The target, a YchJ-like middle NTF2-like domain-containing protein from Chloroflexota, posed a problem of mixed chemistry. Its site spread across helices, strands and loops, with aromatic rings lying close to acidic and basic side chains. A binder had to cover nonpolar surface while accommodating charged groups that are costly to remove from water.

Target sequence: MKLCPCHSGEPYQTCCQPYHNGQPPPTPEALMRSRYAAYALGKVGYVLKTEHPDSPRLKTDVAAFRKDLKWFCEHTEFVGLHILKQATTSLEQATVTFHAVLIQDGRDASFTERSLFEKVNGRWLYVKPVTGRAWGA

Starting minibinder, 77 residues: QPPFYFFFFIYLFFFIELRRTLKKLGFSDEEQERIISEARSKFFDVREKHEGESEETVISFFFAVIRRLVRKYARKR

The two are predicted to dock like this:
Amino acid sequence: MKLCPCHSGEPYQTCCQPYHNGQPPPTPEALMRSRYAAYALGKVGYVLKTEHPDSPRLKTDVAAFRKDLKWFCEHTEFVGLHILKQATTSLEQATVTFHAVLIQDGRDASFTERSLFEKVNGRWLYVKPVTGRAWGA
Amino acid sequence: QPPFYFFFFIYLFFFIELRRTLKKLGFSDEEQERIISEARSKFFDVREKHEGESEETVISFFFAVIRRLVRKYARKR
């Protein structure tokens, strides 16, 4: 029995696998963990499917986003994940602050993000970092 | 304090925008991949060199590095 790549300490089969198989994550944290595990397993389609349609990454160029997601998954080791804070701002909007421990091509790629999540048609989706800044305009 | 906010979002979004710019400028697919590969390396160089600085400052340096990189390859054409 293999531990979940989201670093919850639970087996994959009882943690993120149901979500990767189509069950909606019940909380923003569950969605965030399922996306982290999807990155670790190279499930690019799951990452794209759970991105909010208003995300700048999707609106800019989805083909480029998919290409860079694939590269990212293939060149990154997903070493750890730590939930630091959660806040619900409404019934359908929340933030999760986390620290991801990553190694990319032998270099430290770890980061902390405060992520915005919105519930759309009964499903939690990843939107953007809370204090996001548009690049490349 | 957390070391870097926006890294993940900026990292992926930035390369999406860079690819669009390189395509508009007429770089070949091969040239685009070479430029993207160098940009990935320089992103970590900037991040390591400026550890402890604000994310806004690090992002500004990264934009400057990328602008120089694009100009370098444009001059070689």

Every structure and binding outcome described here came from computation, and none was measured. A script chose the replacements, and each mutant was built from and compared with the template, the best design up to that point.

## Mutant 1

Binder tyrosine 5, a loop residue resting on target Thr112, was changed to asparagine. The replacement was predicted to stabilize the complex and was kept. Asn5 only grazed the target, so removing an awkward ring may have mattered more than any new contact.

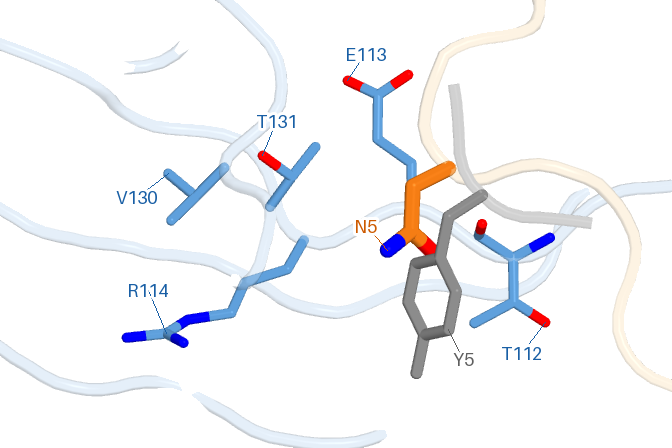
Tyrosine 5 to asparagine near target Thr112 and Glu113, with the old side chain gray, the new one orange and target residues blue. Only one of the repeated predictions is pictured each time, with dashes for its possible hydrogen bonds; the text goes by what most predictions agree on, which may be fewer bonds.

## Mutant 2

Phenylalanine 15 to leucine and arginine 20 to valine altered the binder's first helix, where Phe15 had brushed target Asp68 and Arg20 had rested on target Thr60. Predicted stability rose, and both entered the template. Leu15 now met target Asp68, while Val20 met target Asp61, which gained a salt bridge to binder Lys23. Smaller side chains may have seated the helix better, though neither could be credited alone.

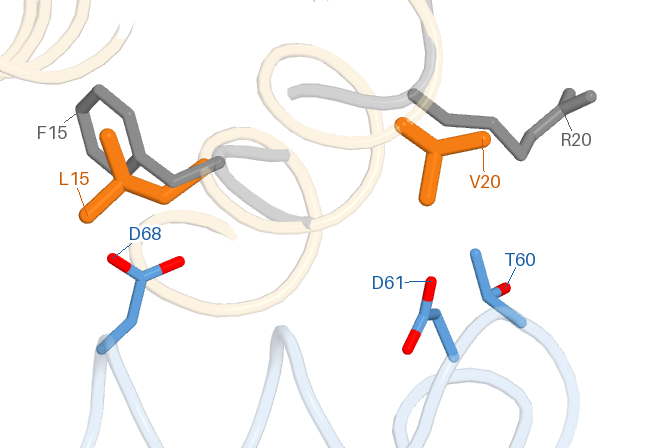
Arginine 20 to valine and phenylalanine 15 to leucine, with target Thr60, Asp61 and Asp68.

## Mutant 3

Proline 2 to lysine replaced a binder loop residue lying against target Thr112. Predicted stability was essentially unchanged, and the template stood. Lys2 found no lasting partner, suggesting that the proline contact was dispensable.

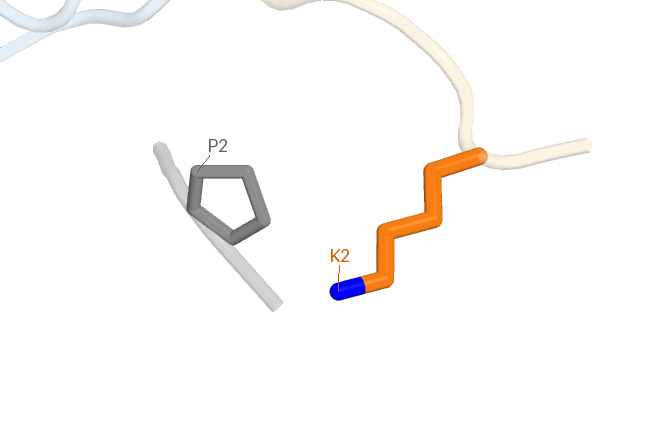
Proline 2 to lysine, with the old binder laid onto the new pose and no target residue near enough to draw.

## Mutant 4

Tyrosine 11 to isoleucine came with lysine 23 to leucine. Binder Tyr11 had hydrogen-bonded to target Gln104, and Lys23 had paired with target Asp61. The mutant was predicted to destabilize the complex severely and was dropped. No reliable pose emerged; losing two polar partnerships was a plausible cause, with their shares unknown.

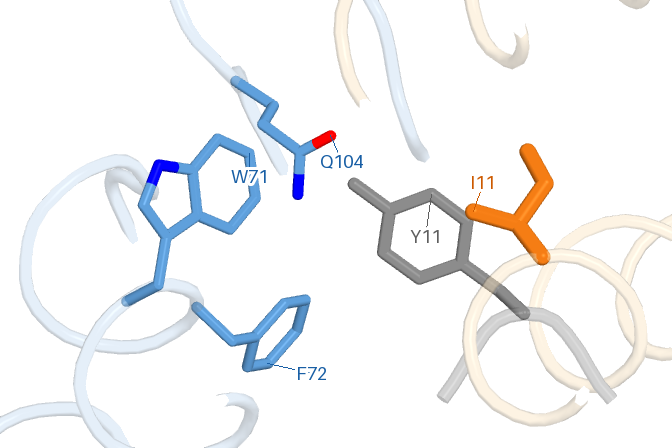
Tyrosine 11 to isoleucine, with target Trp71, Phe72 and Gln104.

## Mutant 5

Binder isoleucine 16, nestled among target Arg57, Thr60, Ala64 and Phe65, was changed to tyrosine. Strong destabilization was predicted, so isoleucine stayed. Tyr16 hydrogen-bonded to target Thr60 but left Ala64 and Phe65, and the binder shifted, losing packing elsewhere. The ring was probably too large for this hollow.

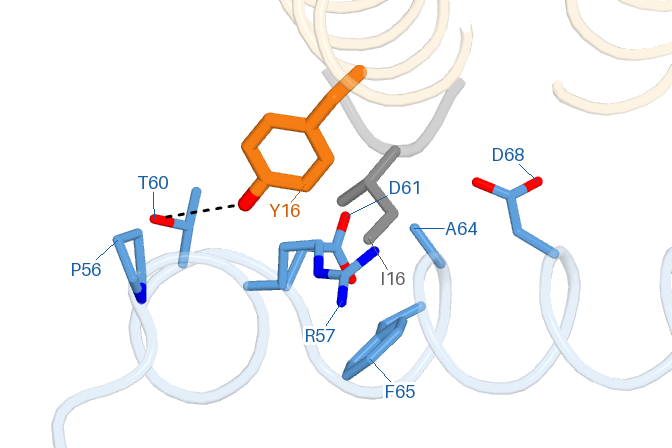
Isoleucine 16 to tyrosine among target Arg57, Thr60, Ala64 and Phe65.

## Mutant 6

This mutant combined phenylalanine 13 to isoleucine with arginine 40 to isoleucine. Binder Phe13 had covered target Pro56, Arg57 and Trp135; binder Arg40 had paired with target Asp68 and leaned on Trp71. The pair was predicted to destabilize the complex greatly and was discarded. The binder could not be placed with confidence, leaving lost ring packing and the lost charge both suspect.

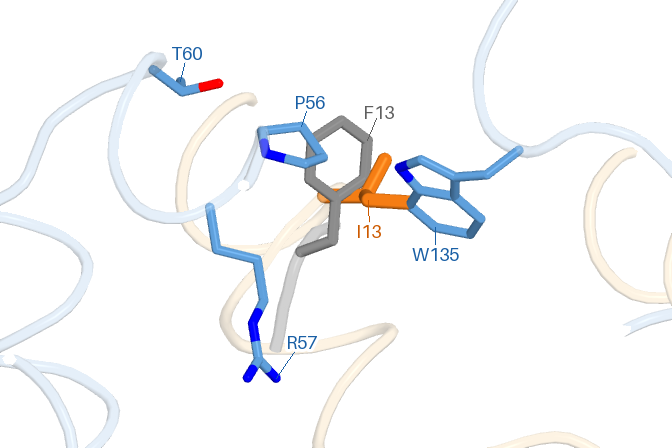
Phenylalanine 13 to isoleucine, laid onto the earlier pose, with target Pro56, Arg57 and Trp135.

## Mutant 7

Phenylalanine 14 to methionine accompanied isoleucine 16 to aspartate. Binder Phe14 had scarcely reached target Trp135, whereas Ile16 had filled the hollow by target Ala64 and Phe65. The prediction was a far less stable complex, and neither was kept. The pose was uncertain, but burying a carboxylate in place of isoleucine seemed the likelier cause.

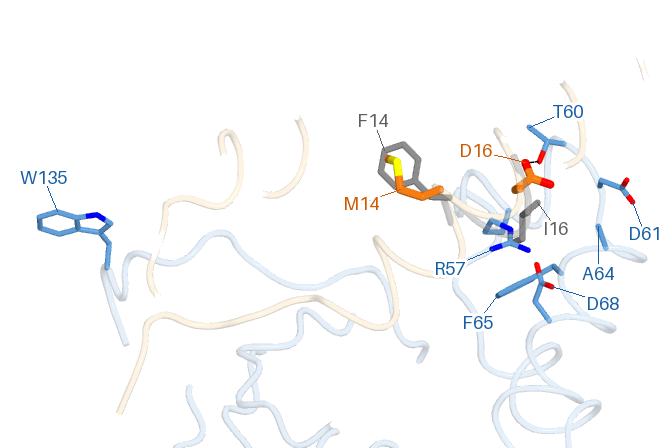
Isoleucine 16 to aspartate and phenylalanine 14 to methionine, with target Ala64, Phe65, Asp68 and Trp135.

## Mutant 8

Phenylalanine 9 to tyrosine added a hydroxyl to a binder ring touching target Pro56, Arg57, Tyr126, Lys128, Pro129 and Trp135. Predicted to stabilize the complex, it was carried forward. Tyr9 kept those partners except Pro56 and Trp135. The contacts did not explain the gain, although a more polar ring may have suited the charged neighbors.

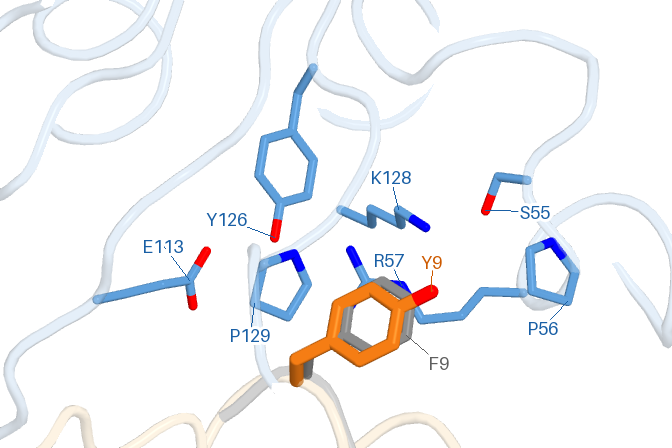
Phenylalanine 9 to tyrosine, with target Arg57, Tyr126, Lys128 and Pro129.

## Mutant 9

Binder glycine 52, in a loop without persistent target contact, was changed to tryptophan. This was predicted to destabilize the complex and was set aside. Trp52 found no steady partner either, and binder Arg47 lost its salt bridge to target Asp108. The loop may have needed glycine's backbone freedom.

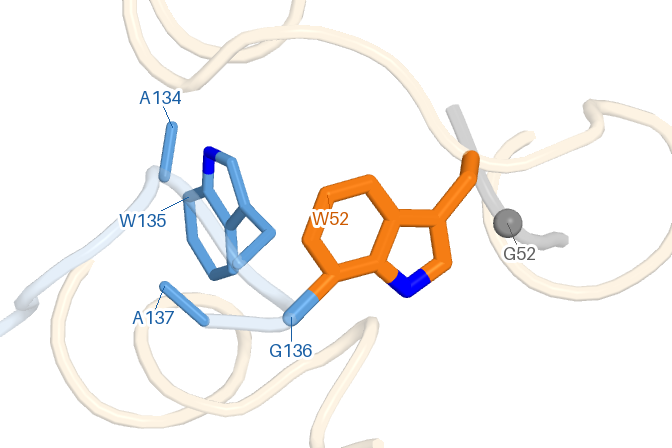
Glycine 52 to tryptophan, with target Ala134, Trp135, Gly136 and Ala137.

## Mutant 10

Arginine 19 to asparagine was paired with isoleucine 36 to leucine. Binder Arg19 had lain along target Ala64 and Lys67 and formed a salt bridge with Asp68, which binder Ile36 only skimmed. Predicted stability fell sharply, and the template was retained. Asn19 hydrogen-bonded to target Asp68, but that carboxylate lost its bridges to both binder Arg19 and Arg40. A neutral amide was probably a poor substitute for the charge.

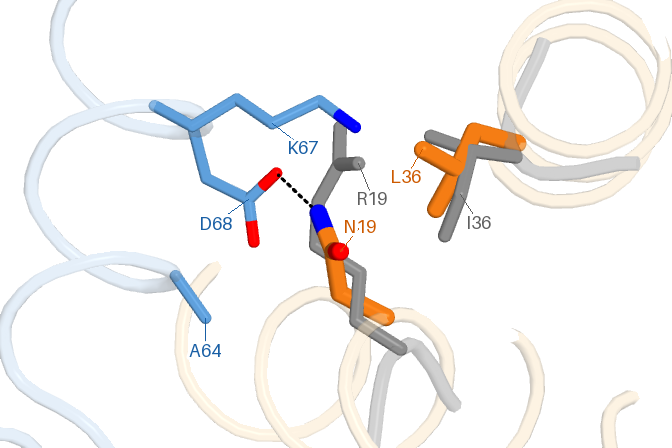
Arginine 19 to asparagine and isoleucine 36 to leucine, with target Ala64, Lys67 and Asp68.

## Mutant 11

Binder asparagine 5, which by now shared a backbone hydrogen bond with target Thr112, was changed to methionine. The predicted effect was neutral, and asparagine remained. Met5 packed against that threonine instead, suggesting that the position did not require an amide.

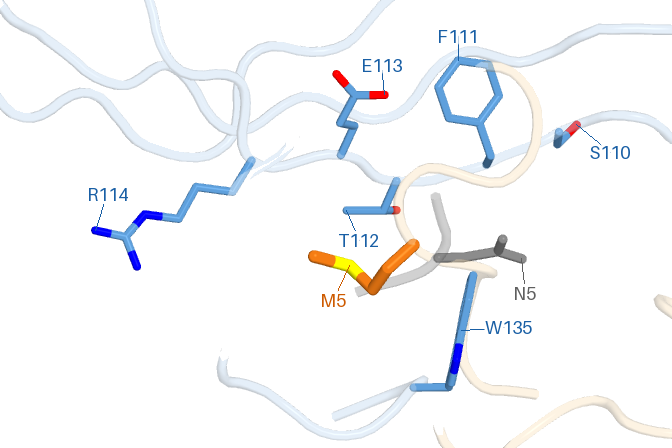
Asparagine 5 to methionine, with target Phe111, Thr112 and Glu113.

## Mutant 12

Phenylalanine 13 to aspartate joined arginine 19 to threonine. Binder Phe13 had rested on target Pro56 and Arg57, and binder Arg19 had reached past target Ala64 and Lys67 to pair with Asp68. A large predicted destabilization ruled the mutant out. Asp13 gained a salt bridge to target Arg57, while Thr19 touched only target Ala64. The new ion pair apparently could not repay the lost packing and the lost bridge.

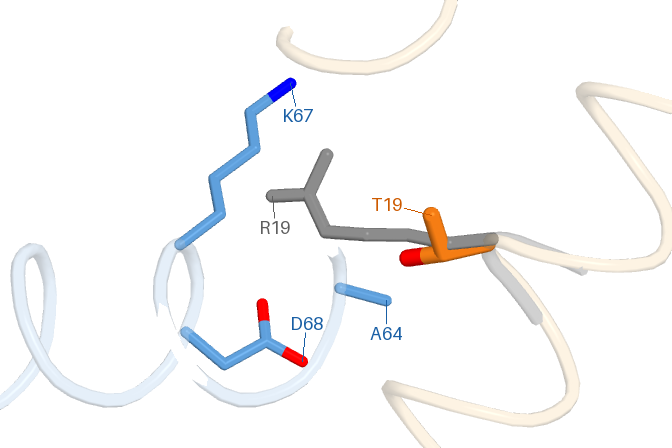
Arginine 19 to threonine, with target Ala64, Lys67 and Asp68.

## Mutant 13

The replacements were phenylalanine 4 to isoleucine and isoleucine 16 to leucine. Binder Phe4 had grazed target Thr112, and Ile16 had contacted target Arg57, Thr60, Ala64 and Phe65. Together they were predicted to stabilize the complex, and both were adopted. Ile4 made only light contact and Leu16 kept the same partners, while binder Tyr11 and Leu12 gained packing on target Gln104 and Phe72, respectively. Leucine's different branching may have eased the helix into place, but its effect was not isolated.

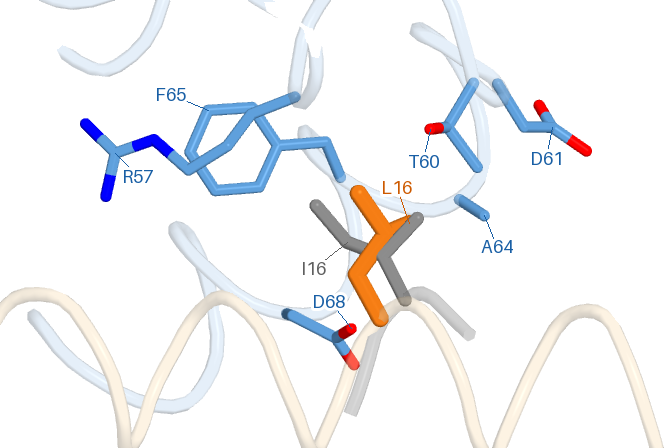
Isoleucine 16 to leucine among target Arg57, Thr60, Ala64 and Phe65.

## Mutant 14

Phenylalanine 6 to serine came with phenylalanine 8 to alanine. Binder Phe6 had covered target Pro129, Val130 and Thr131; binder Phe8 had met target Tyr39, Phe72, Leu102 and Phe111. The modelled complex was stabilized, and this mutant became the template. Ser6 formed a backbone hydrogen bond with target Thr112, and binder Ala8 and Phe7 both lay against target Phe111. Shedding bulk perhaps let the segment approach the target strand more closely.

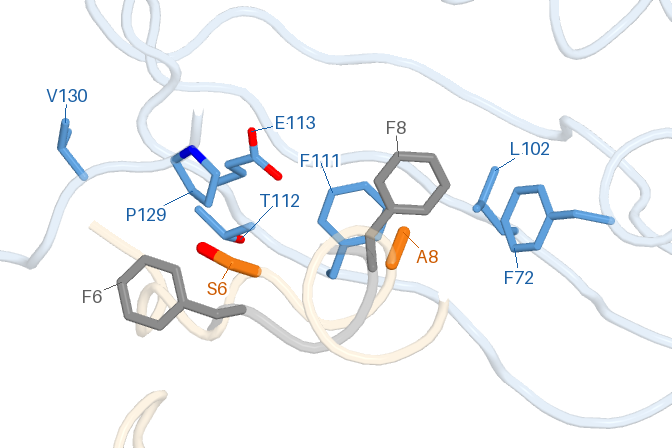
Phenylalanine 6 to serine and phenylalanine 8 to alanine, with target Phe72, Phe111, Thr112 and Pro129.

## Mutant 15

Asparagine 5 to histidine was combined with tyrosine 9 to tryptophan. Binder Asn5 had bonded to the backbone of target Thr112, and Tyr9 had touched target Arg57, Tyr126, Lys128 and Pro129. Predicted stability held about level, so neither was adopted. His5 preserved the backbone bond, Trp9 traded target Lys128 for Pro56, and binder Ser6 lost its backbone bond. The site seemed to tolerate another ring with a polar group.

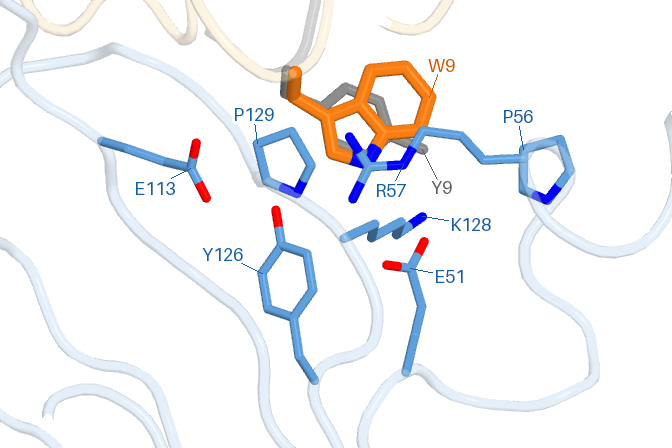
Tyrosine 9 to tryptophan, with target Pro56, Arg57, Tyr126 and Pro129.

## Mutant 16

Serine 41, on the binder's second helix and just within reach of target Arg107, was changed to glutamate. It was predicted neither to stabilize nor to destabilize the complex appreciably, and serine stayed. Glu41 also only brushed the arginine, so a nearby opposite charge was apparently not enough.

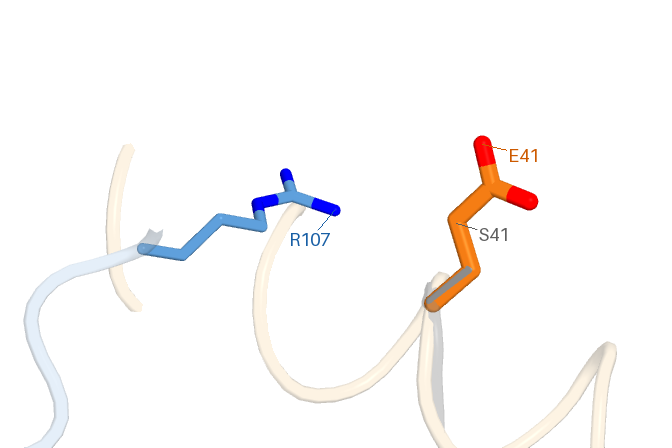
Serine 41 to glutamate, with target Arg107.

## What the predictions favored

Mutant 14 was the best design overall, with a confidently modelled interface and a complex predicted to be far more stable than the starting one.

Final sequence: QPPINSFAYIYLFFLLELRVTLKKLGFSDEEQERIISEARSKFFDVREKHEGESEETVISFFFAVIRRLVRKYARKR

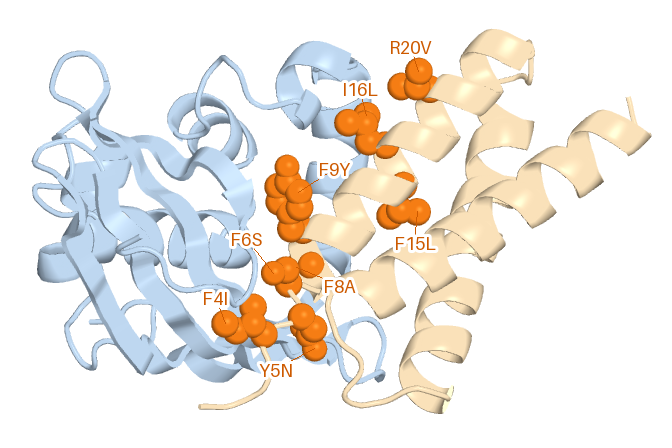
The whole final complex, with the target pale blue, the binder pale orange and side chains that differ from the start as orange spheres.

On the binder's first helix, the predictions favored a medium aliphatic side chain at position 16, against target Ala64 and Phe65, and a ring with a polar group at position 9, by target Arg57 and Tyr126. They also favored keeping binder Arg19 opposite target Asp68, along with binder Tyr11, Phe13, Lys23 and Arg40, although these were replaced only in pairs. Small residues at binder positions 6 and 8 were jointly preferred, with the loop backbone bonded to target Thr112. On the second helix, binder Phe44, Asp45, Arg47 and Glu48 engaged the target loop around Arg107, and binder Glu33 paired with target Lys67, but none of these was tested.

The predictions argued against a large ring or, probably, a charge at binder position 16, against tryptophan in place of binder Gly52, and against trading established salt bridges for neutral side chains. Overall, they favored close fit and paired charges over sheer aromatic bulk.